Redesigning an antibody against Pcc1 from Ordospora, one step at a time

The most distinctive residue of this site is E8, an acid in the middle of a target strand (K4 to P10) that is otherwise mostly greasy. Any binder covering the strand must give that negative charge suitable company while also burying the leucines around it. The target is the transcription factor Pcc1 from Ordospora; relatives of this small protein are known as subunits of the KEOPS complex, which helps modify transfer RNA.

Target, Pcc1: MVFKALLELPCESPELVSIAICNEDAEVNKANVEYSHHDNHIVINLSAHRAKDLSRAINAILSRFRLCTETVEMCKSLQK

The binder is an antibody Fv, with a heavy chain (HC) and a light chain (LC), each numbered sequentially from its first residue.

Starting antibody, HC and LC: VH: EVQLVQSGPELKKPGASVKVSCKASGYTFTDYIMNWVRQAPGQGLEWMGWINTNTGEPTYADDFKGRFVFSLDTSVSTAYLQISSLKAEDTAVYYCERSPYLGNWGQGTLVTVSS VL: DIQVTQSPSSLSASVGDRVTITCITSTDVFGLLNWYQQKPGKVPKLLISGASTLQPGVPSRFSGSGSGTDFTLTISSLQPEDVATYYCLQIVFVPATFGQGTKVEIK

Computed backbone of the complex, before any changes:
């Protein structure tokens, strides 16, 4: 059985964010993950044979996304 | 302005087929998934599935595997829902929705299936 | 499949009342839960994305909160134009899953 998830992550700086989250990671690598990035938006398709592997990959990606978006927001406020 | 314009209402007999269209404008069609949502009269919203507009790969909720087919014509920025072997319980409004974060809905297409 | 249990099924309140609607998911959905408003005879409208992000043009009396499996939509001061059915949707696991809806009426 294959478990699937879809993440559509809107963000203001998709090029910077996609670079930060498109890393190899032990938890992310437990799932089959396909990334695409667009003008205002990142799409991630995930699948795994075990629900736990899927959930862990989702959590890892979202943690990176949250950290990355916080970093981008901080950098924007310093530039004015 | 983002718009999703759906085809008009359909009245069908059991056993027939119907094809609902959803034409997108105001954005790059292949950048965002297209969801399909059903609402039977007096009932709640029911997610049917989605289609990857870049690859054409559909994903269906279990209740919609079989008689329901999502497809695309990217040359005219249009998504399609085809329902075959129509049953009375298929009577509903069918919506297309671009990406759930962006809140763009088609106006809905009423499909009525009656003897 | 992910279960999404929305409560209450319906409620009746007076203008100015604080209204609270809840959704509980059967597994952690990582804050990826949307709230929709559907007025009678109208198309659904996205109010809140990602549990707490208020959509442009939505009145500030609407707010969302929650994490993990427990999510809340709040209307701080109910207005006559808020008569509608409200739905939550988890948007991370396939299949995406709506709550069954909450019908809000004015007394």
């Amino acid at each position: 059985m294959v478990f699937k998830a879809l993440l559509e992550l809107p963000c203001e700086s998709p090029e910077l964010v996609s670079i930060a989250i498109c890393n190899e990671d032990a938890e992310v690598n437990k799932a089959n993950v396909e990334y695409s990035h667009h003008d205002n938006h990142i799409v991630i398709n995930l699948s795994a044979h075990r629900a736990k592997d899927l959930s862990r990959a989702i959590n890892a990606i979202l943690s990176r996304f949250r950290l990355c978006t916080e970093t981008v927001e901080m950098c924007k406020s310093l530039q004015k | 302005e983002v718009q999703l314009v759906q085809s008009g209402p359909e009245l069908k007999k059991p056993g027939a087929s119907v094809k609902v269209s959803c034409k997108a404008s105001g954005y790059t069609f292949t950048d965002y998934i297209m969801n399909w949502v059903r609402q039977a009269p007096g009932q709640g919203l029911e997610w049917m599935g989605w289609i990857n507009t870049n690859t054409g790969e559909p994903t269906y909720a279990d209740d919609f595997k079989g008689r329901f087919v999502f497809s695309l014509d990217t040359s005219v920025s249009t998504a399609y829902l085809q329902i075959s072997s129509l049953k009375a319980e298929d009577t509903a409004v069918y919506y297309c929705e671009r990406s759930p974060y962006l809140g763009n809905w088609g106006q809905g297409t009423l499909v009525t299936v009656s003897s | 499949d992910i279960q999404v249990t929305q409560s209450p099924s319906s409620l009746s309140a007076s203008v100015g009342d604080r209204v609270t609607i809840t959704c509980i998911t059967s597994t952690d959905v990582f804050g990826l839960l949307n709230w929709y408003q559907q007025k009678p005879g109208k198309v659904p409208k996205l109010l809140i994305s990602g549990a707490s992000t208020l959509q442009p043009g939505v009145p500030s009396r609407f707010s969302g909160s929650g994490s993990g499996t427990d999510f809340t939509l709040t209307i701080s001061s109910l207005q006559p134009e808020d008569v509608a059915t409200y739905y939550c949707l988890q948007i991370v696991f396939v299949p995406a899953t709506f709550g069954q809806g909450t019908k809000v009426e004015i007394k």

In the starting model the two chains divided the work. HC met E8 from several directions: S99 hydrogen-bonded to it, I33 did so through its backbone, and the Y101 side chain lay against it. HC W50 covered L6, while D31 and Y32 reached H38 and H41 of the target. LC ran along the beginning of the strand, where V92 and V94 paired backbone to backbone with L6 and K4. LC F30 and F93 reached across to the target helix, touching S55, I58, N59 and L62 in the first case and L54 and I58 in the second.

Each step below made one or more substitutions in the parent, meaning the best design so far, and a variant replaced the parent only if it ranked better. The binding effects are plausible, but they are predictions only, and the structures were likewise computed, not measured.

Step 1. Given HC Y101H/LC F93L, the variant is expected to fall short of the parent in binding the target, so the parent stayed. In the parent, HC Y101 in CDR-H3 rested on E8, and LC F93 in CDR-L3 was buried against L54 and I58 of the target helix. The variant could not be placed reliably, so its new contacts are unknown. Both substitutions gave up a larger aromatic ring, which may have cost contact area, but the step cannot say which mattered more.

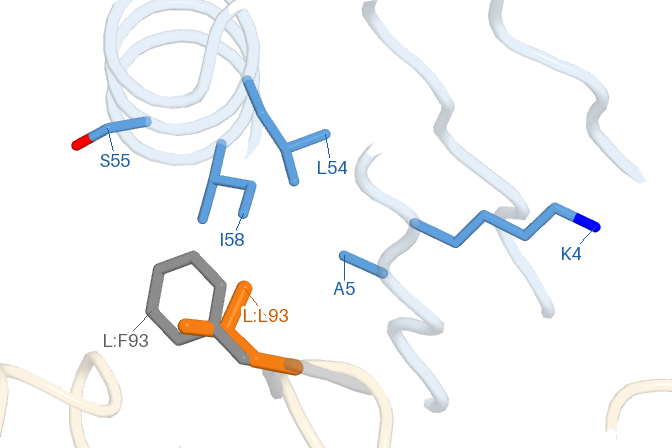
LC F93L near target residues K4, A5, L54, S55 and I58, with the old side chain in gray, the new one in orange and the target in blue. Each close-up shows one of several predicted models, with close polar atoms joined by dashes; some don't hold up in repeat predictions, and the text doesn't count them.

Step 2. Versus the parent, the HC I33M/HC W50V/LC F93D variant is probably the weaker binder, and it was set aside. HC I33 (CDR-H1) touched E8 and hydrogen-bonded to it through its backbone, HC W50 (CDR-H2) covered L6, and LC F93 sat on L54 and I58. No trustworthy placement emerged for the variant. An acid at LC 93 would face a greasy part of the helix, a likely handicap, though the other two substitutions may have contributed.

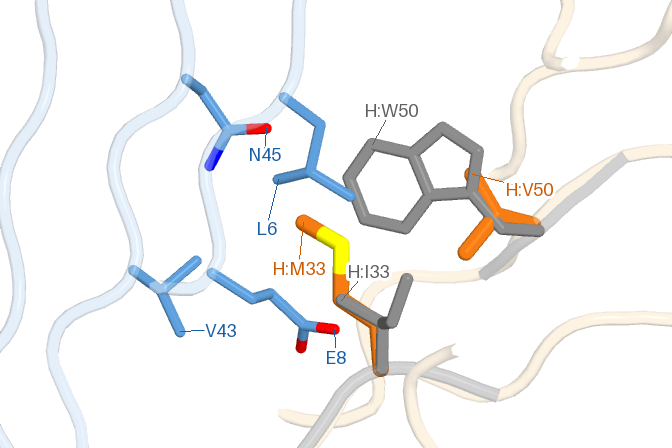
HC I33M and HC W50V near target residues L6, E8, V43 and N45, with the variant laid onto the earlier design's pose.

Step 3. Computationally, the binder carrying HC Y101W bound comparably to the parent, which was therefore kept. The parent's tyrosine lay against E8 alone. Tryptophan kept that contact, extended it to P10 and added a side-chain hydrogen bond to the backbone of E8. These extra contacts brought no predicted gain, and the model does not show why.

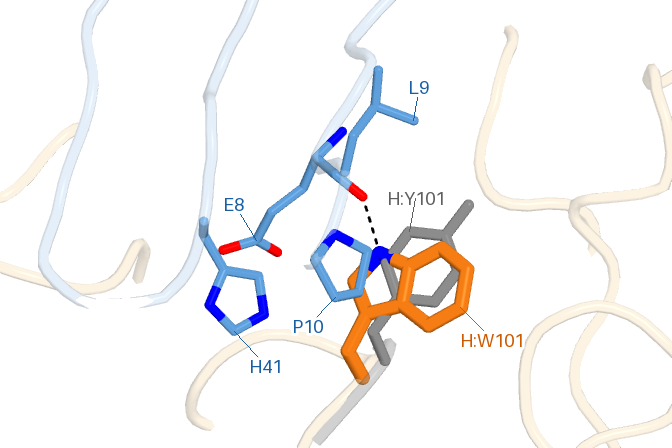
HC Y101W near target residues E8, L9, P10 and H41.

Step 4. With HC Y101L, this binder is predicted to grip the target better than the parent, and it became the new parent. Tyrosine had touched only E8; leucine touched both E8 and P10. A purely apolar side chain may suit the neighborhood of P10, but tryptophan reached the same two residues without a gain, so the contacts alone do not explain the difference.

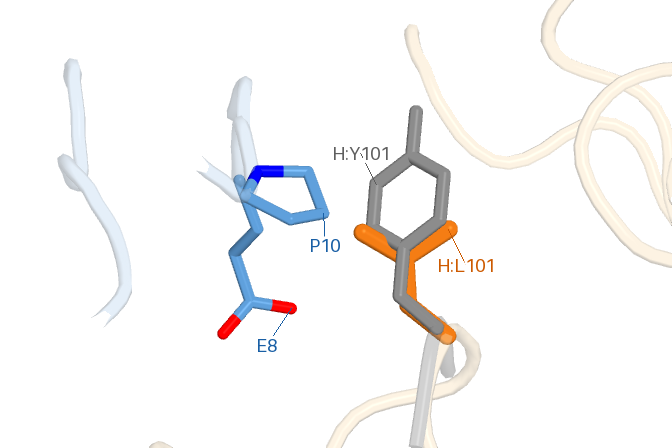
HC Y101L near target residues E8 and P10.

Step 5. Following LC V94Y, this binder is predicted to bind the target far less tightly, and the parent was retained. LC V94, in CDR-L3, paired backbone to backbone with K4 and covered K4 and A5 with its small side chain. With tyrosine there, the model settled on no dependable arrangement. A likely reason is size: the much larger side chain may not fit so close to the target strand.

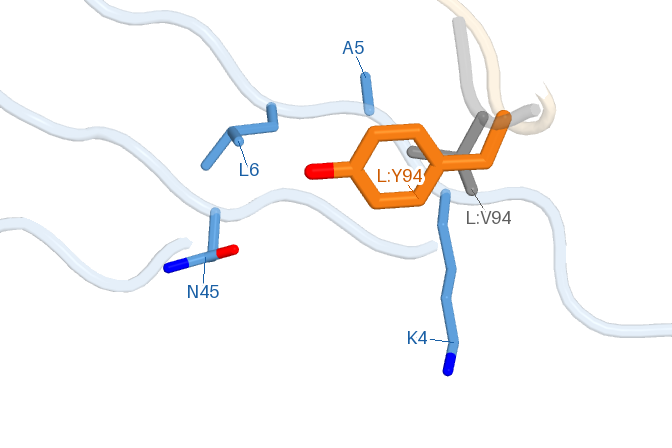
LC V94Y near target residues K4, A5, L6 and N45.

Step 6. If the parent is edited by LC F93V/LC V94F/LC A96K, it is predicted to bind the target much less strongly; the parent stood. All three positions lie in CDR-L3. F93 was nestled against L54 and I58, V94 held K4 and A5, and A96 had no lasting contact with the target. The variant's pose was again unreliable. The first two substitutions shrank a side chain facing the helix and enlarged one facing the strand, so poor fit is a reasonable inference, but the effects cannot be separated.

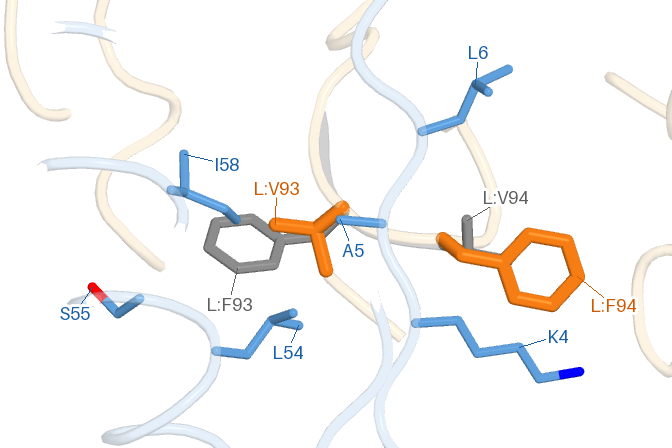
LC V94F and LC F93V near target residues K4, A5, L6, L54, S55 and I58.

Step 7. Given HC P100T/LC F93P, the variant is expected to fall far short of the parent in binding the target, and it was not carried forward. HC P100, in CDR-H3, made only slight contact with E8, whereas LC F93 was well packed against L54 and I58. The variant had no pose worth interpreting. Losing the aromatic ring at LC 93 may have hurt, but the threonine cannot be cleared or blamed from this pair.

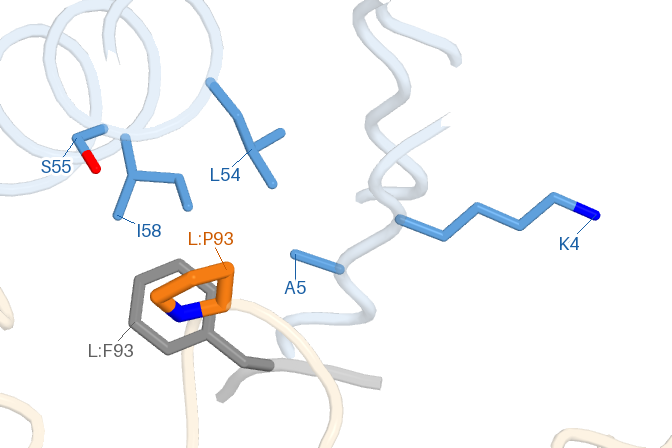
LC F93P near target residues K4, A5, L54, S55 and I58.

Step 8. Versus the parent, the HC P100S variant is probably the stronger binder, and it became the new parent. Proline had only grazed E8; serine formed a backbone hydrogen bond to it. Unlike serine, proline has no backbone N-H, so the swap probably helped by freeing the loop's backbone to bond with this acid.

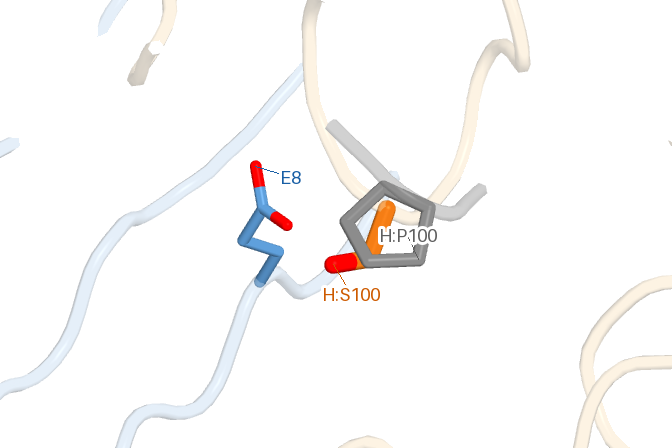
HC P100S near target residue E8.

Step 9. Computationally, the binder carrying HC I33K/HC N52Q bound comparably to the parent, which remained in place. I33 had rested on E8, and N52 in CDR-H2 had no steady partner. Lysine formed a salt bridge with E8 and also touched L6, while glutamine brushed N45. The new charge pair looks attractive, but its benefit may have been offset by the cost of stripping water from the lysine.

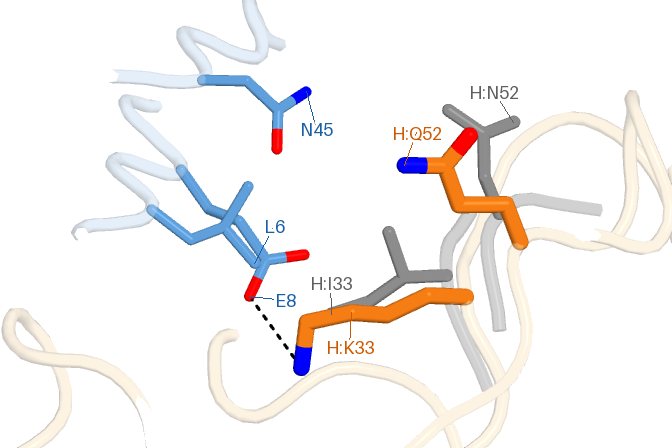
HC I33K and HC N52Q near target residues L6, E8 and N45.

Step 10. With HC N52F/LC L32M/LC A96K, this binder is predicted to grip the target better, and it became the new parent. HC N52, previously without a steady contact, was replaced by a phenylalanine that lay across L6 and N45. LC L32 in CDR-L1 had lightly touched L7 and L62; methionine lightly touched L7, E8 and L9. LC K96 came near E8, where A96 had met nothing lasting. The clearest new contact was the aromatic ring on L6, a plausible source of the gain, but no variant isolated it.

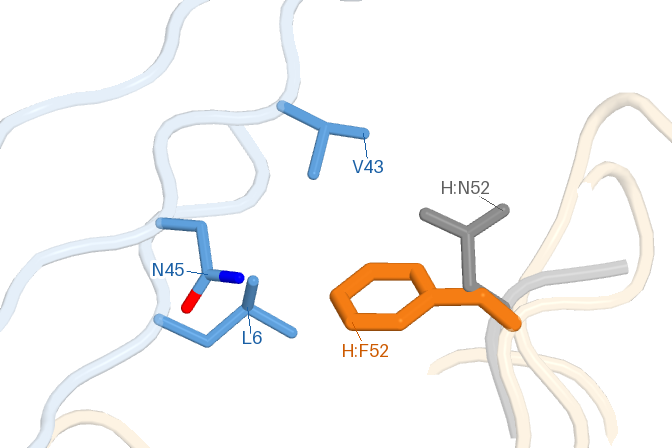
HC N52F near target residues L6, V43 and N45.

Step 11. Following HC S99Q, this binder is predicted to bind the target less tightly, so the parent was kept. S99, in CDR-H3, hydrogen-bonded to E8. Glutamine lay against E8 without that bond and hydrogen-bonded to H41 instead, while HC Y32 gained a hydrogen bond to N40. The new bonds apparently did not repay the lost one, perhaps because E8 is charged and its polar partners matter more.

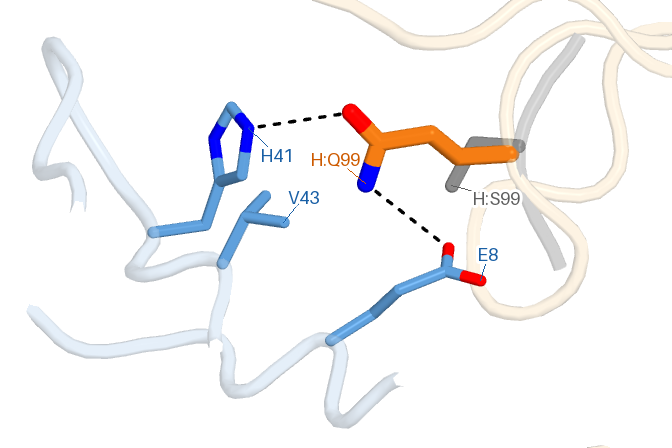
HC S99Q near target residues E8, H41 and V43.

Step 12. If the parent is edited by HC Y32R/HC S100R/LC V92P, it is predicted to bind the target much less strongly, and the edits were dropped. HC Y32 in CDR-H1 had covered H41, HC S100 had bonded to E8 through its backbone, and LC V92 had paired backbone to backbone with L6 while touching L7 and I58. The variant gave no reliable pose. Proline's lack of a backbone N-H could have disturbed the pairing with L6, though two added arginines also changed the interface.

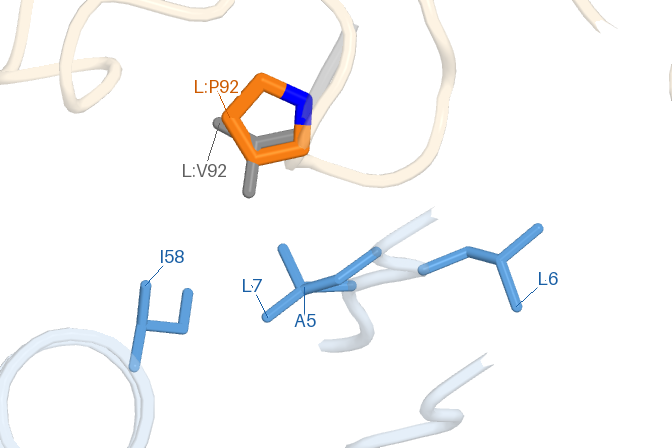
LC V92P near target residues A5, L6, L7 and I58.

Step 13. Given HC D31R, the variant is expected to fall short of the parent in binding the target, and the parent stayed. D31, in CDR-H1, leaned on H38, hydrogen-bonded to H41 through its backbone and sat uncomfortably near the like-charged D39. Arginine kept the first two contacts and turned the clash of charges into a salt bridge with D39. On contacts alone this should have helped; the model offers no explanation for the loss.

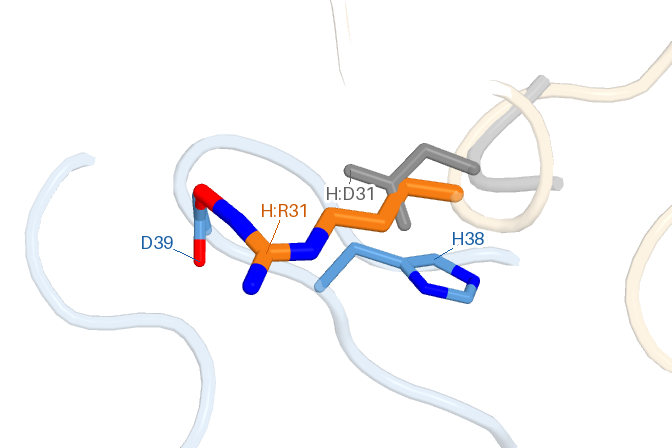
HC D31R near target residues H38 and D39.

Step 14. Versus the parent, the HC T30V/HC D31E/HC F52Y variant is probably an equally good binder, so the parent was not replaced. T30 lost its faint touch on H38. Glutamate at 31 kept the contacts of D31, including the nearby like charge of D39, and added a side-chain hydrogen bond to D39's backbone. Tyrosine at 52 gave up L6 but hydrogen-bonded to N45. Gains and losses may have balanced, though the three effects cannot be separated.

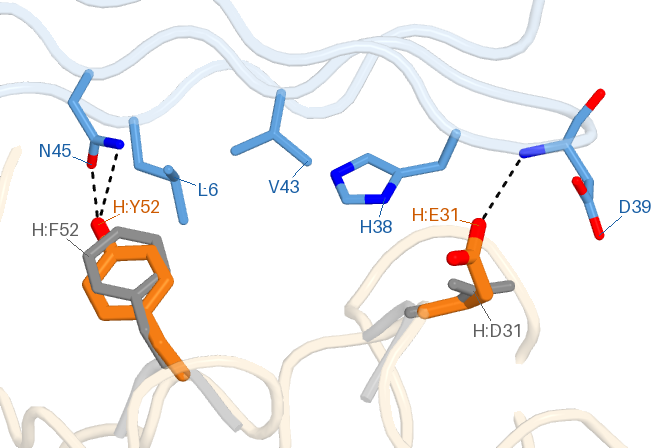
HC D31E and HC F52Y near target residues L6, H38, D39, V43 and N45.

Step 15. Computationally, the binder carrying LC F30I bound far less favorably than the parent, which was retained. F30, in CDR-L1, spread over S55, I58, N59 and L62 of the target helix. Isoleucine left the model without a dependable pose. It is greasy too, but it is smaller and lacks the aromatic ring, so it probably covers this patch less fully.

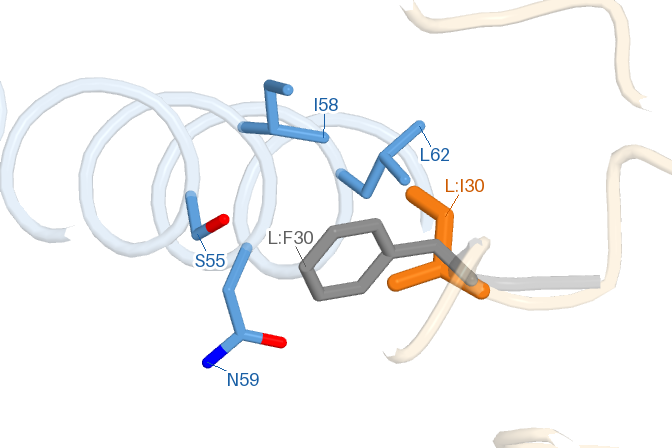
LC F30I near target residues S55, I58, N59 and L62, with the variant laid onto the earlier design's pose.

Step 16. With LC F30H, this binder is predicted to grip the target far worse, and the parent stood. Histidine touched the same four helix residues as F30 and even hydrogen-bonded to S55, while LC M32 moved onto L7. The contact list therefore does not account for the loss. One inference is that a more polar ring is poorly suited to burial beside I58 and L62.

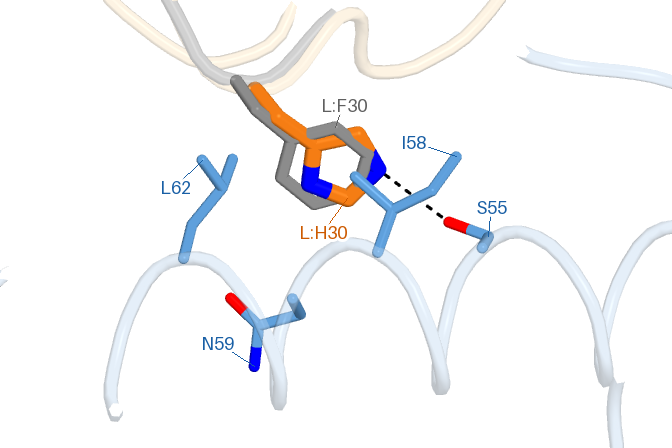
LC F30H near target residues S55, I58, N59 and L62.

Step 17. Following HC Y32F, this binder is predicted to bind the target as tightly as the parent, which was kept. Both tyrosine and phenylalanine lay against H41. They differ only by a hydroxyl group, which had no target partner in this parent, so its removal probably cost little.

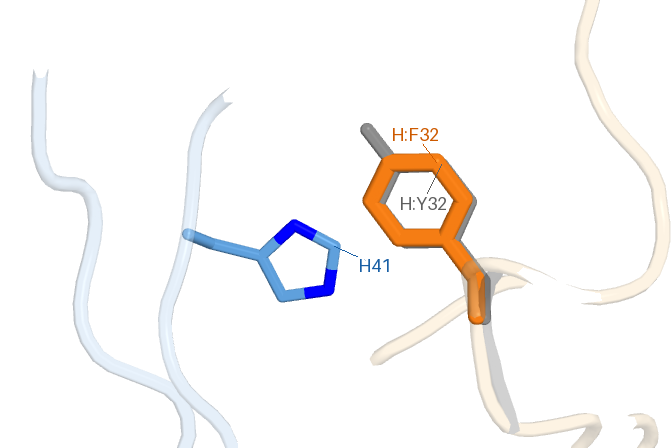
HC Y32F near target residue H41.

Step 18. If the parent is edited by HC I33L/HC L101W, it is predicted to bind the target more strongly, and the variant became the new parent. Leucine at 33 kept its contact with E8 but lost the one with L6. Tryptophan at 101 touched E8, P10 and H41, just as leucine had. Elsewhere, the D31 side chain hydrogen-bonded to the backbone of D39, and Y32 hydrogen-bonded to N40. Tryptophan's larger aromatic surface may have helped, but the two substitutions were not tested apart.

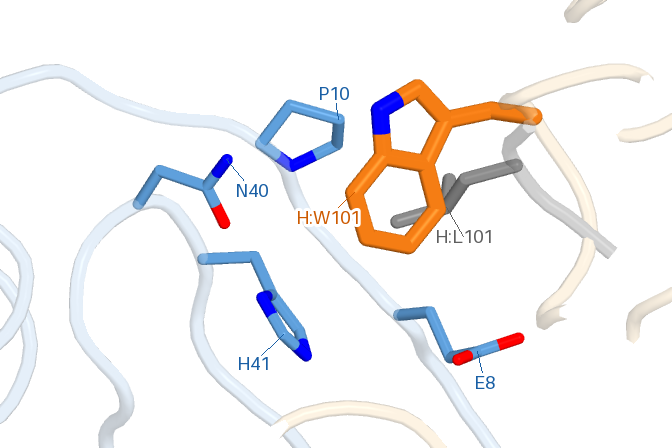
HC L101W near target residues E8, P10, N40 and H41.

The last variant was the overall best, and it ranked far better than the starting antibody in the predictions. It differs from the start by HC I33L/N52F/P100S/Y101W and LC L32M/A96K.

Final antibody, HC and LC: VH: EVQLVQSGPELKKPGASVKVSCKASGYTFTDYLMNWVRQAPGQGLEWMGWIFTNTGEPTYADDFKGRFVFSLDTSVSTAYLQISSLKAEDTAVYYCERSSWLGNWGQGTLVTVSS VL: DIQVTQSPSSLSASVGDRVTITCITSTDVFGMLNWYQQKPGKVPKLLISGASTLQPGVPSRFSGSGSGTDFTLTISSLQPEDVATYYCLQIVFVPKTFGQGTKVEIK

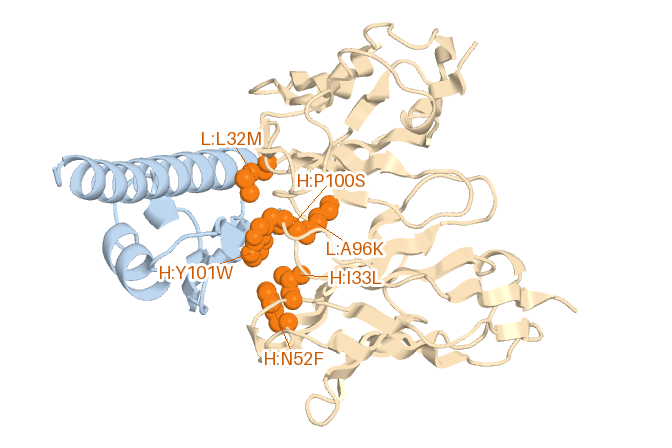
The whole final complex, with the target in pale blue, the binder in pale orange and the side chains that differ from the start as orange spheres.

What this target wants from a binder

The predictions favor surrounding E8 with hydrogen bonds. At HC 99 they favor a small serine over glutamine. At HC 100 serine beat proline, whereas threonine and arginine appeared only in losing combinations. HC 33 tolerated lysine beside an N52Q change, so a salt bridge to E8 is possible but showed no advantage; leucine there belongs to the winning pair.

Around that acid, the predictions favor broad, apolar side chains. Leucine beat tyrosine at HC 101, and tryptophan served well later alongside I33L, though alone it had only matched tyrosine. An aromatic residue at HC 52 is promising over L6, with tyrosine apparently tolerated. HC 32 needs a ring against H41, and its hydroxyl seems optional. At HC 31, keep the aspartate: glutamate was tolerated in company, but arginine lost despite its salt bridge.

On the light chain, keep phenylalanine at 30, since both isoleucine and histidine did far worse. Phenylalanine at 93 is also the safer choice, although its replacements were never tested alone. Keep valine at 94 to cover K4 and A5 without bulk, and avoid proline at 92, where the backbone pairs with L6. Lysine at 96 appeared in both a losing and a winning combination, so its own effect remains open.